The binder covers a patch of TsaE, a bacterial tRNA threonylcarbamoyladenosine biosynthesis protein, where a strand, a loop and a helix from early in the chain lie beside the C-terminal tail. The surface mixes charged side chains with nonpolar ones, including the tail's phenylalanines.

Target sequence: MPILQEGELDIISHSAEQTRRLGVRLGQLLQPGDVVCLSGDLGAGKTVFTSGIGIGWGSRVPVTSPTFNLVQQYTRDEDDVILYHMDCYRLGGAEDVESIGFDDLLDGSGPLIIEWPERIEDALPEDVLWVDIHVIEEGRRNFIFEATSKHYQKLIDSFREKAFGF

The binder is a helical miniprotein of 86 residues, with this starting sequence: PSKVEQFFEKLDKAYAALEEMMKNESLMEDKEIVREAVENYYAAAAILKELKKELPEEEFEEVSLWLLDEGEREFMKKVIKVYENM

Folding the sequences together gives this model.
């Protein structure tokens, strides 16, 4: 696997616990307006990673969406920011999210986490943090974080720095 | 299991116990969870010293990504104090 390079971050997780910890680290860094796209096959760990994101961000309460929404909402005690989680696995295309007000989620009010972003590729904003999760073998996952904008590059740099310590 | 795998096993156990106490500090009164955090942390530290001597620098840096961050280390210091007074 590629070694850490400028503009990209390549990490091997050796357990579900480590996958969750990567989520915790990212969640601590998320700001309103951040969009994170999680790509990977079924069972790759996207949900475990997202669970970690919720913990790191400080999520308190799962929020049930109205009947027609495919978006889950999370709140935290420290402010009124809402974390949005969207799972596109069962969607057929960008049109499936236009009817639920997807563009409103991109207004910068809170972080947005998208699983299976490929299902709505044409609706995605150009500037996102892309996270690819690849199964290597039982328990082991390769995480590839990619960003082209200065904003997400700085986020990746901060993520890298939080990982070092003894 | 490899030495790296043994290191991760100990560190994962220490982190899980530490995280529970960070979420609910009253758990620091539970001697079992305190012992779990500290003893596994010390075991991981011992293995890490061996890995530093044995691994190429790049591989050691990859292993080091999983160490505690600054806030987690500060909290672990509190847990260690509790452990020492047990």
């Amino acid at each position: 696997m590629p070694i850490l390079q400028e503009g990209e971050l390549d990490i091997i997780s050796h357990s579900a616990e480590q996958t969750r910890r990567l989520g915790v680290r990212l969640g601590q860094l998320l700001q309103p307006g951040d969009v994170v796209c999680l790509s990977g096959d079924l069972g790759a760990g996207k949900t475990v990673f997202t669970s970690g994101i919720g913990i790191g961000w400080g999520s308190r309460v799962p929020v049930t969406s109205p009947t027609f929404n495919l978006v889950q909402q999370y709140t935290r005690d420290e402010d009124d920011v809402i974390l949005y989680h969207m799972d596109c696995y069962r969607l057929g295309g960008a049109e499936d999210v236009e009817s639920i007000g997807f563009d409103d989620l991109l207004d910068g009010s809170g972080p947005l986490i998208i699983e299976w972003p490929e299902r709505i590729e044409d609706a995605l904003p150009e500037d996102v943090l892309w996270v690819d999760i690849h199964v290597i073998e039982e328990g082991r996952r390769n995480f590839i974080f990619e960003a082209t904008s200065k904003h997400y590059q700085k986020l990746i740099d901060s993520f890298r720095e939080k990982a070092f310590g003894f | 299991p490899s030495k790296v795998e043994q290191f991760f096993e100990k560190l994962d156990k220490a982190y899980a116990a530490l995280e529970e106490m960070m979420k609910n500090e009253s758990l620091m009164e539970d001697k079992e969870i305190v012992r779990e955090a500290v003893e596994n942390y010390y075991a991981a530290a011992a293995i890490l010293k061996e890995l530093k001597k044995e691994l190429p620098e790049e591989e050691f840096e990859e292993v080091s990504l999983w160490l505690l961050d600054e806030g987690e280390r500060e909290f672990m210091k509190k847990v260690i104090k509790v452990y020492e007074n047990m």

All structures and outcomes here are computed, so each verdict reflects a prediction about the interface and not an assay. Each round makes replacements in the binder and compares the variant with the working design, the best one so far.

Do F8Y, L11M and L65W confer improved recognition of the target? Yes, predicted recognition improves. On the binder's fourth helix, L65 touches target F164 and makes a backbone hydrogen bond to R25. W65 loses that bond but reaches target I11, L22 and F159 as well as F164, suggesting that its broad ring suits this nonpolar patch. On the first helix, Y8 keeps target H14 but loses Q18, and M11 has no steady contact. The three effects cannot be separated, and all three replacements enter the working design.

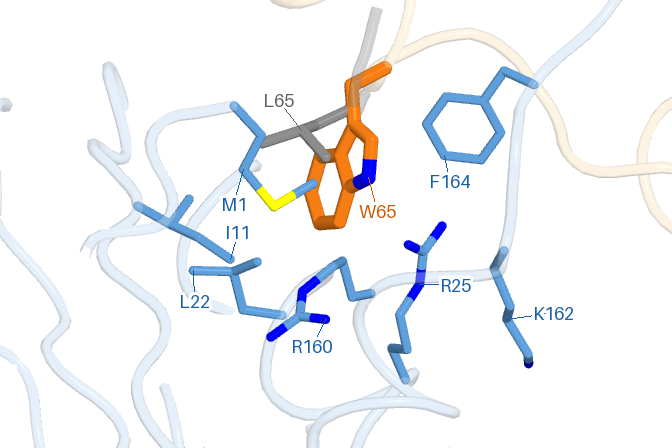
Binder L65W is shown near target I11, L22, R25 and F164, with the old side chain gray, the new one orange and target residues blue. Only one of the repeated predictions is pictured each time, with dashes for its possible hydrogen bonds; the text goes by what most predictions agree on, which may be fewer bonds.

What is the expected binding outcome of S64W with R73N? Probably greatly diminished binding. Binder S64, on the fourth helix, only grazes target F164, and R73, on the fifth, only grazes target G165. The variant cannot be placed reliably on the target, so crowding of the tail by tryptophan is only a possibility. Neither replacement is kept.

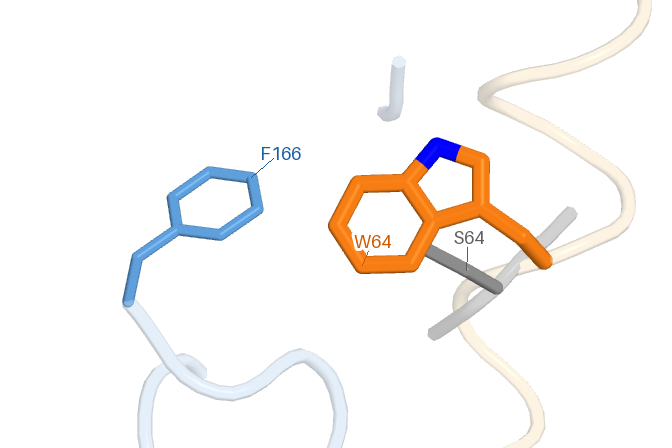
Binder S64W is shown with target F166.

Say we put D12P, Y15F and E19L into the binder. Gain, loss, or no real change in binding? A large predicted loss, and the working design stands. Along the first helix, D12 hydrogen-bonds to target S15, Y15 rests against target E17 and R21, and E19 touches target I55. No dependable arrangement emerges for the variant. Proline is a plausible cause, since it removes a hydrogen-bonding side chain and tends to disrupt helices.

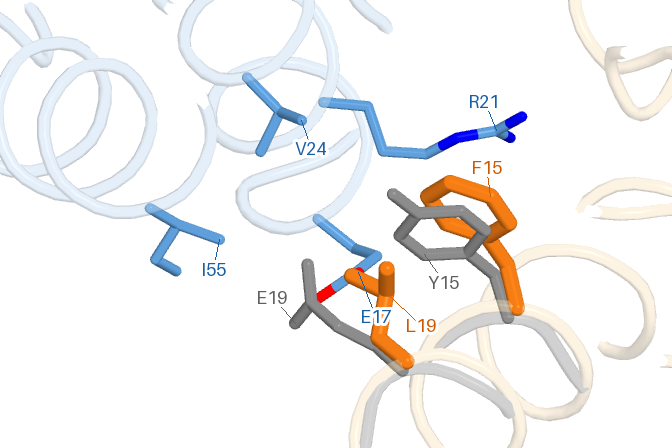
Binder Y15F and E19L are overlaid on the earlier pose, beside target E17, R21, V24 and I55.

Do A16K and W66F improve recognition of the target? No, predicted recognition worsens, and both are dropped. Position 16, on the first helix, merely brushes target E17 with either side chain. On the fourth helix, F66 retains target Q18, L22 and the backbone hydrogen bond to R21, but no longer packs against R21. Neighboring binder W65 also trades target L22 for L9. The smaller ring may cover the target helix less well, despite new contacts elsewhere.

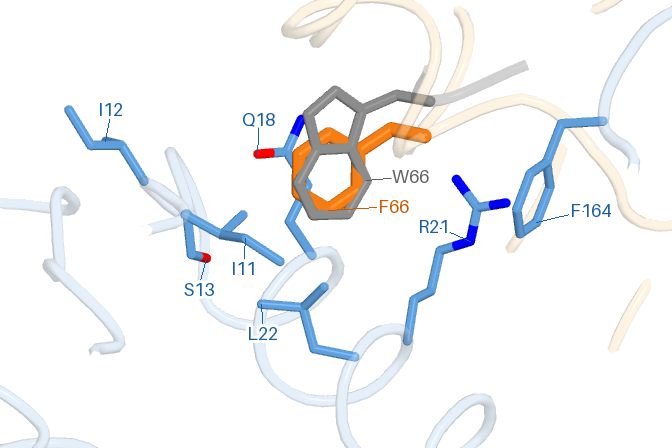
Binder W66F appears among target I11, S13, Q18, R21 and L22.

What binding outcome is expected from D12L, E62M and L67F? Probably much poorer binding, so none is retained. Beforehand, binder D12 bonds to target S15, E62 on the fourth helix touches target M1, and loop residue L67 makes a backbone hydrogen bond to target R21. The variant's position is too uncertain to read contacts from. Leucine cannot supply aspartate's side-chain hydrogen bond, which may contribute.

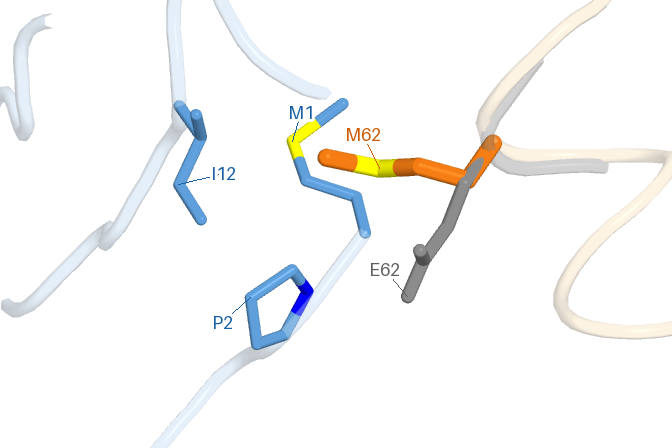
Binder E62M is superimposed on the earlier pose, near target M1, P2 and I12.

Say the binder takes S64T and L67A. Gain, loss, or no real change? A predicted gain, and both join the working design. T64, like serine, only skims target F164. A67 preserves the backbone bond to target R21 and adds contact with target F166, as do binder F7, M11 and Y41. Binder E62 and W65 lose target M1 and F164, respectively. A smaller loop residue may let the target's terminal ring settle between the binder's helices, although neither replacement is tested alone.

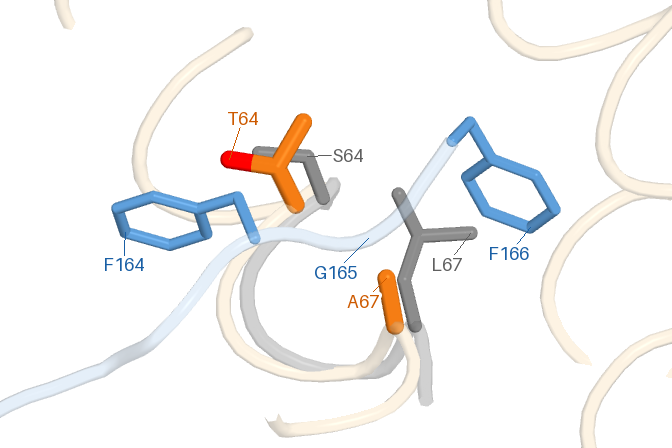
Binder L67A and S64T are shown beside target F164, G165 and F166.

Do L48M, E61Y and A67I confer better recognition? No, modelled recognition worsens sharply, and the set is discarded. Binder L48, on the third helix, and A67 both touch target F166, while E61 on the fourth helix has no consistent partner. The variant has no trustworthy placement. Changing two residues around F166, one to a branched isoleucine, could spoil the fit of that ring.

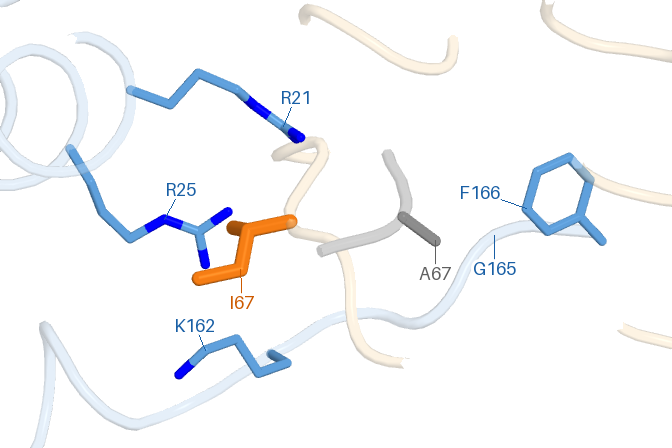
Binder A67I is laid over the earlier pose, with target R21, R25, G165 and F166.

What is the expected outcome of Y15A with D69S? Probably diminished binding, so the working design is unchanged. A15 still touches target R21, but binder E19 loses target I55. Loop position 69 stays marginal, grazing target R25 and A163 before and R21 and A163 after. Alanine offers an arginine much less surface than a tyrosine ring does, which may explain part of the decline.

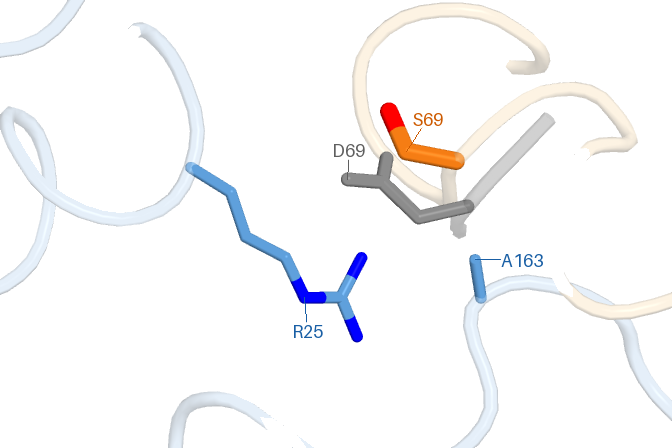
Binder D69S is shown with target R25 and A163.

Suppose the binder carries L48H, E61D and L68M. Gain, loss, or no real change? A large computed loss, and none carries forward. Binder L48 lies against target F166, E61 has no steady contact, and loop residue L68 lightly brushes target R21 and the tail. With no reliable complex to inspect, one inference is that polar histidine makes a poor neighbor for the phenylalanine.

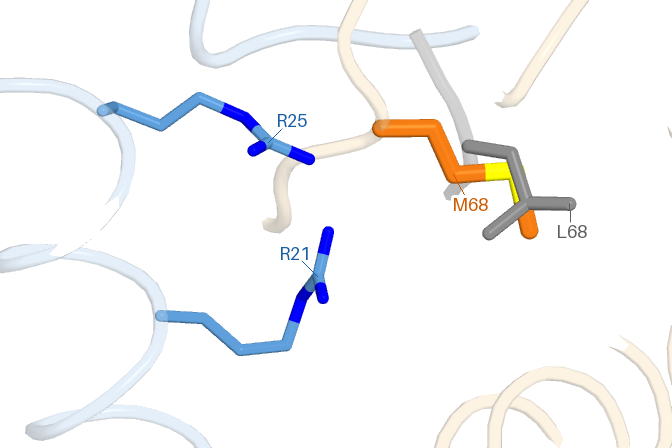
Binder L68M appears alongside target R21 and R25.

Do E72R and R73Q improve recognition? No, predicted recognition is far worse, and both are set aside. On the working design's fifth helix, E72 forms a salt bridge with target R21, while R73 hydrogen-bonds to the backbone of target F164 and touches G165. The variant finds no convincing placement. Reversing the charge at 72 could repel the target arginine, and glutamine at 73 may fall short of the tail.

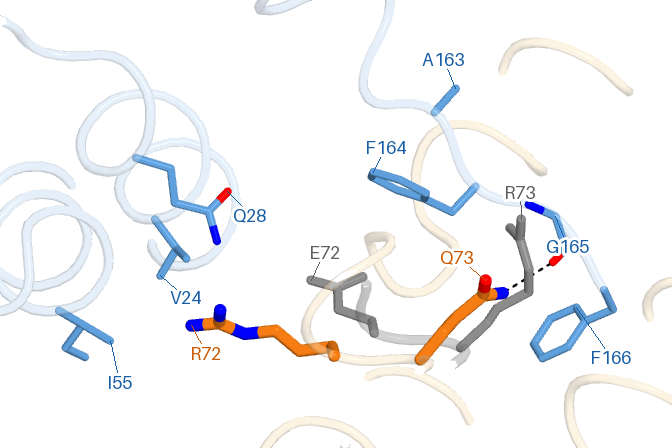
Binder R73Q and E72R are shown with target V24, Q28, F164, G165 and F166.

What should be expected from A67L, E70Y and R73L? Probably much weaker binding, so all three are dropped. Binder A67 and R73 both engage the target's tail, whereas E70 on the fifth helix has no regular partner. The variant's contacts cannot be assigned with confidence. Earlier designs accommodate L67, so its return alone seems an unlikely explanation, and losing the hydrogen-bonding side chain at 73 may matter too.

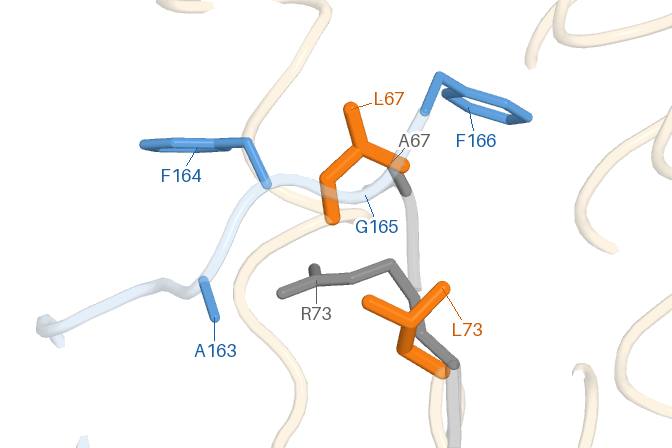
Binder A67L and R73L are overlaid on the earlier pose, beside target A163 through F166.

Say we introduce D69A and R73K. Gain, loss, or no real change? A predicted loss, and neither is kept. A69 stays at the fringe, near target A163. K73 gives up arginine's contacts with target F164 and G165, and the salt bridge from binder E72 to target R21 disappears. Positive charge alone seems insufficient at 73, perhaps because lysine lacks arginine's reach and broad hydrogen-bonding group.

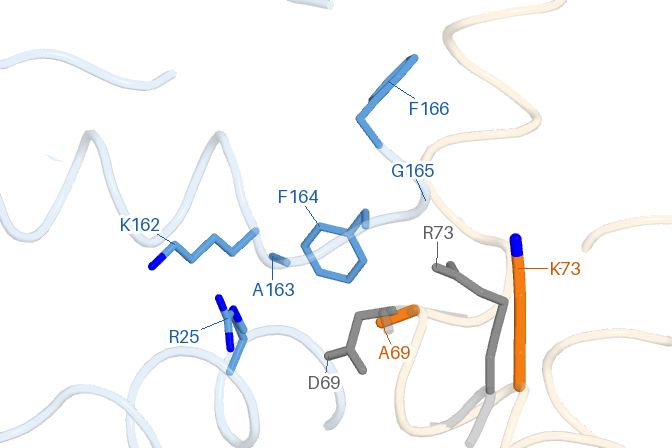
Binder R73K and D69A appear with target R25 and K162 through F166.

Do W65Y and L68Y confer improved recognition? No, computed recognition falls steeply, and the working design stays. Binder W65 now lies against target I11, L22, R25, F159 and K162 and hydrogen-bonds to the backbone of R160, while binder L68 makes only glancing contacts. The variant cannot be positioned reliably. Tyrosine may be too small to replace tryptophan at 65, or awkward in the loop at 68.

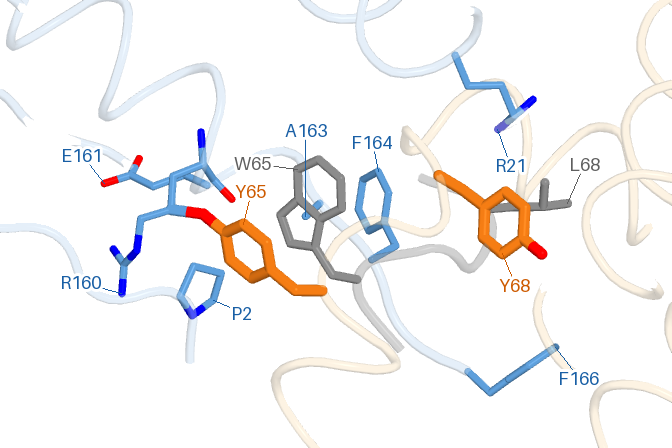
Binder W65Y and L68Y are shown near target R21, R160, F164 and F166.

What is the expected binding outcome of D12N with A67Q? Probably severely diminished binding, so neither is adopted. Binder D12 bonds to target S15 and A67 sits against target F166, but the variant's arrangement is uncertain. Neutral asparagine may accept the serine's hydrogen bond less well, and a longer, polar glutamine may intrude on the space around the ring.

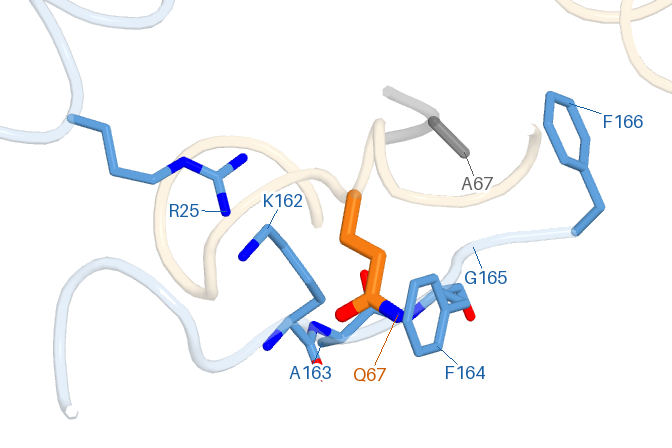
Binder A67Q is superimposed on the earlier pose, near target R25 and K162 through F166.

Say the binder takes Y8W, D69H and E70V. Gain, loss, or no real change? A large modelled loss, and the set is discarded. W8 keeps target H14, H69 now touches target R25 and K162 and hydrogen-bonds to Q28, and V70 reaches target K162. However, binder D12 loses its bond to target S15, and binder W65 exchanges its hydrogen bond to target R160 for one to R25. The added contacts may come at the cost of better ones, though they do not clearly explain so large a drop.

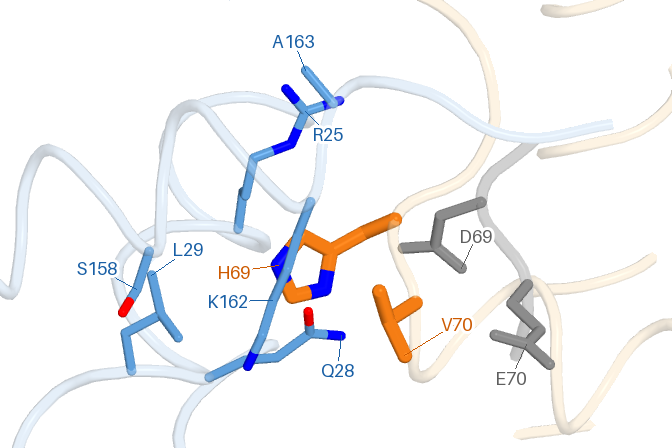
Binder D69H and E70V appear among target R25, Q28, K162 and A163.

Do E19R, A45G and D69P improve recognition? No, predicted recognition is much worse, and none is retained. Binder E19 pairs with target R20 while lying near E17 and I55. Binder A45, on the third helix, touches target F166, and D69 is peripheral. No dependable complex emerges. Arginine could repel target R20, glycine could loosen the helix, and proline could distort the loop.

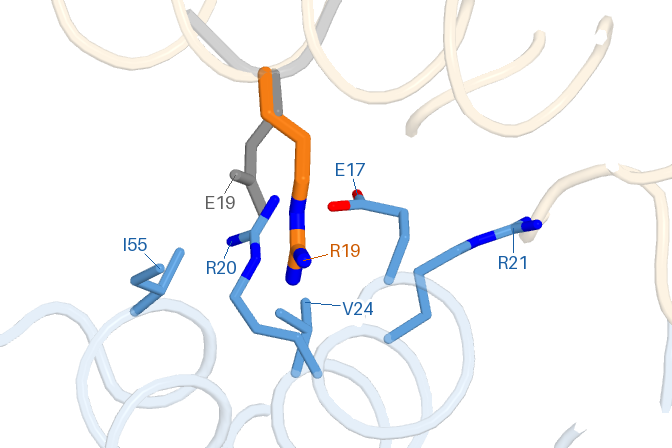
Binder E19R is laid over the earlier pose, with target E17, R20, R21 and I55.

What binding outcome is expected from E19L with K23Q? Probably improved binding, and both are kept. On the first helix, L19 gives up the salt bridge to target R20 but removes a negative charge near target E17 and still touches I55. Q23 rests against target I55, which lysine only grazed. Uncharged side chains may suit this edge better. E19L also appears in the third round, which suggests that its companions there account for that loss.

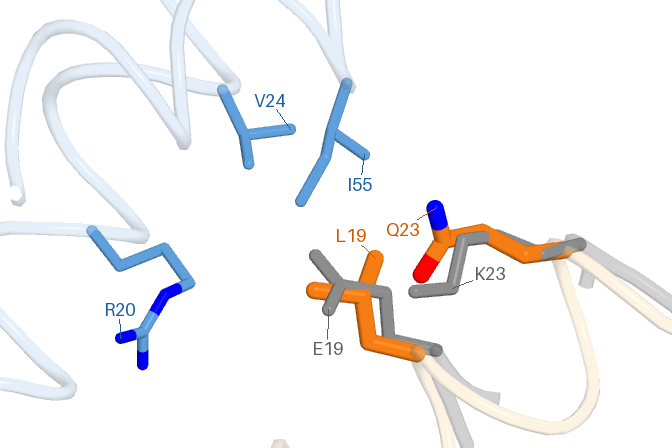
Binder E19L and K23Q are shown beside target R20, V24 and I55.

The best design of the series carries F8Y, L11M, E19L, K23Q, S64T, L65W and L67A. It ranks far above the start, and its interface is predicted with confidence.

Final sequence: PSKVEQFYEKMDKAYAALLEMMQNESLMEDKEIVREAVENYYAAAAILKELKKELPEEEFEEVTWWALDEGEREFMKKVIKVYENM

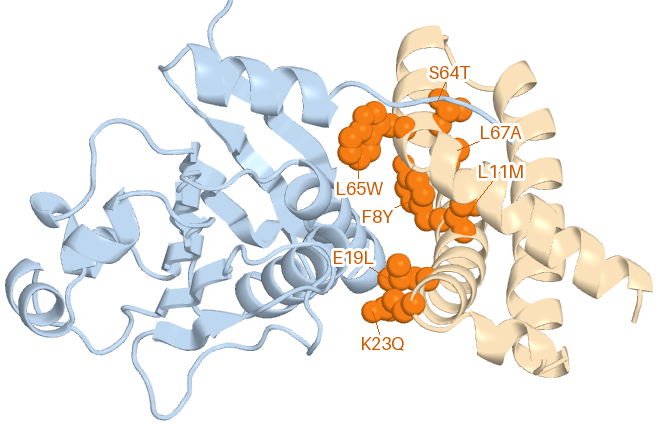
The whole final complex shows the target in pale blue and the binder in pale orange, with side chains that differ from the start as orange spheres.

The predictions favor a binder that surrounds target F166 with a largely nonpolar pocket, formed here by F7, M11, Y41, A44, A45, L48 and a small A67. They favor tryptophan at binder positions 65 and 66, the first covering target I11, L22, R25 and F159 and the second S13, Q18, R21 and L22. Binder residues 66 and 67 make backbone hydrogen bonds to target R21, and arginine at 73 lies along the tail. On the binder's first helix, the preferred pattern is aspartate at 12 for target S15, tyrosine at 15 against target E17 and R21, and uncharged residues at 19 and 23 beside target I55.

The predictions disfavor variants with smaller rings at binder positions 65 or 66, bulkier or more polar residues in the pocket, substitutes for D12 or R73, positive charge at 19 or 72, or proline or glycine within the contacting helices. Because every round combines replacements, each of these preferences remains an inference about its position.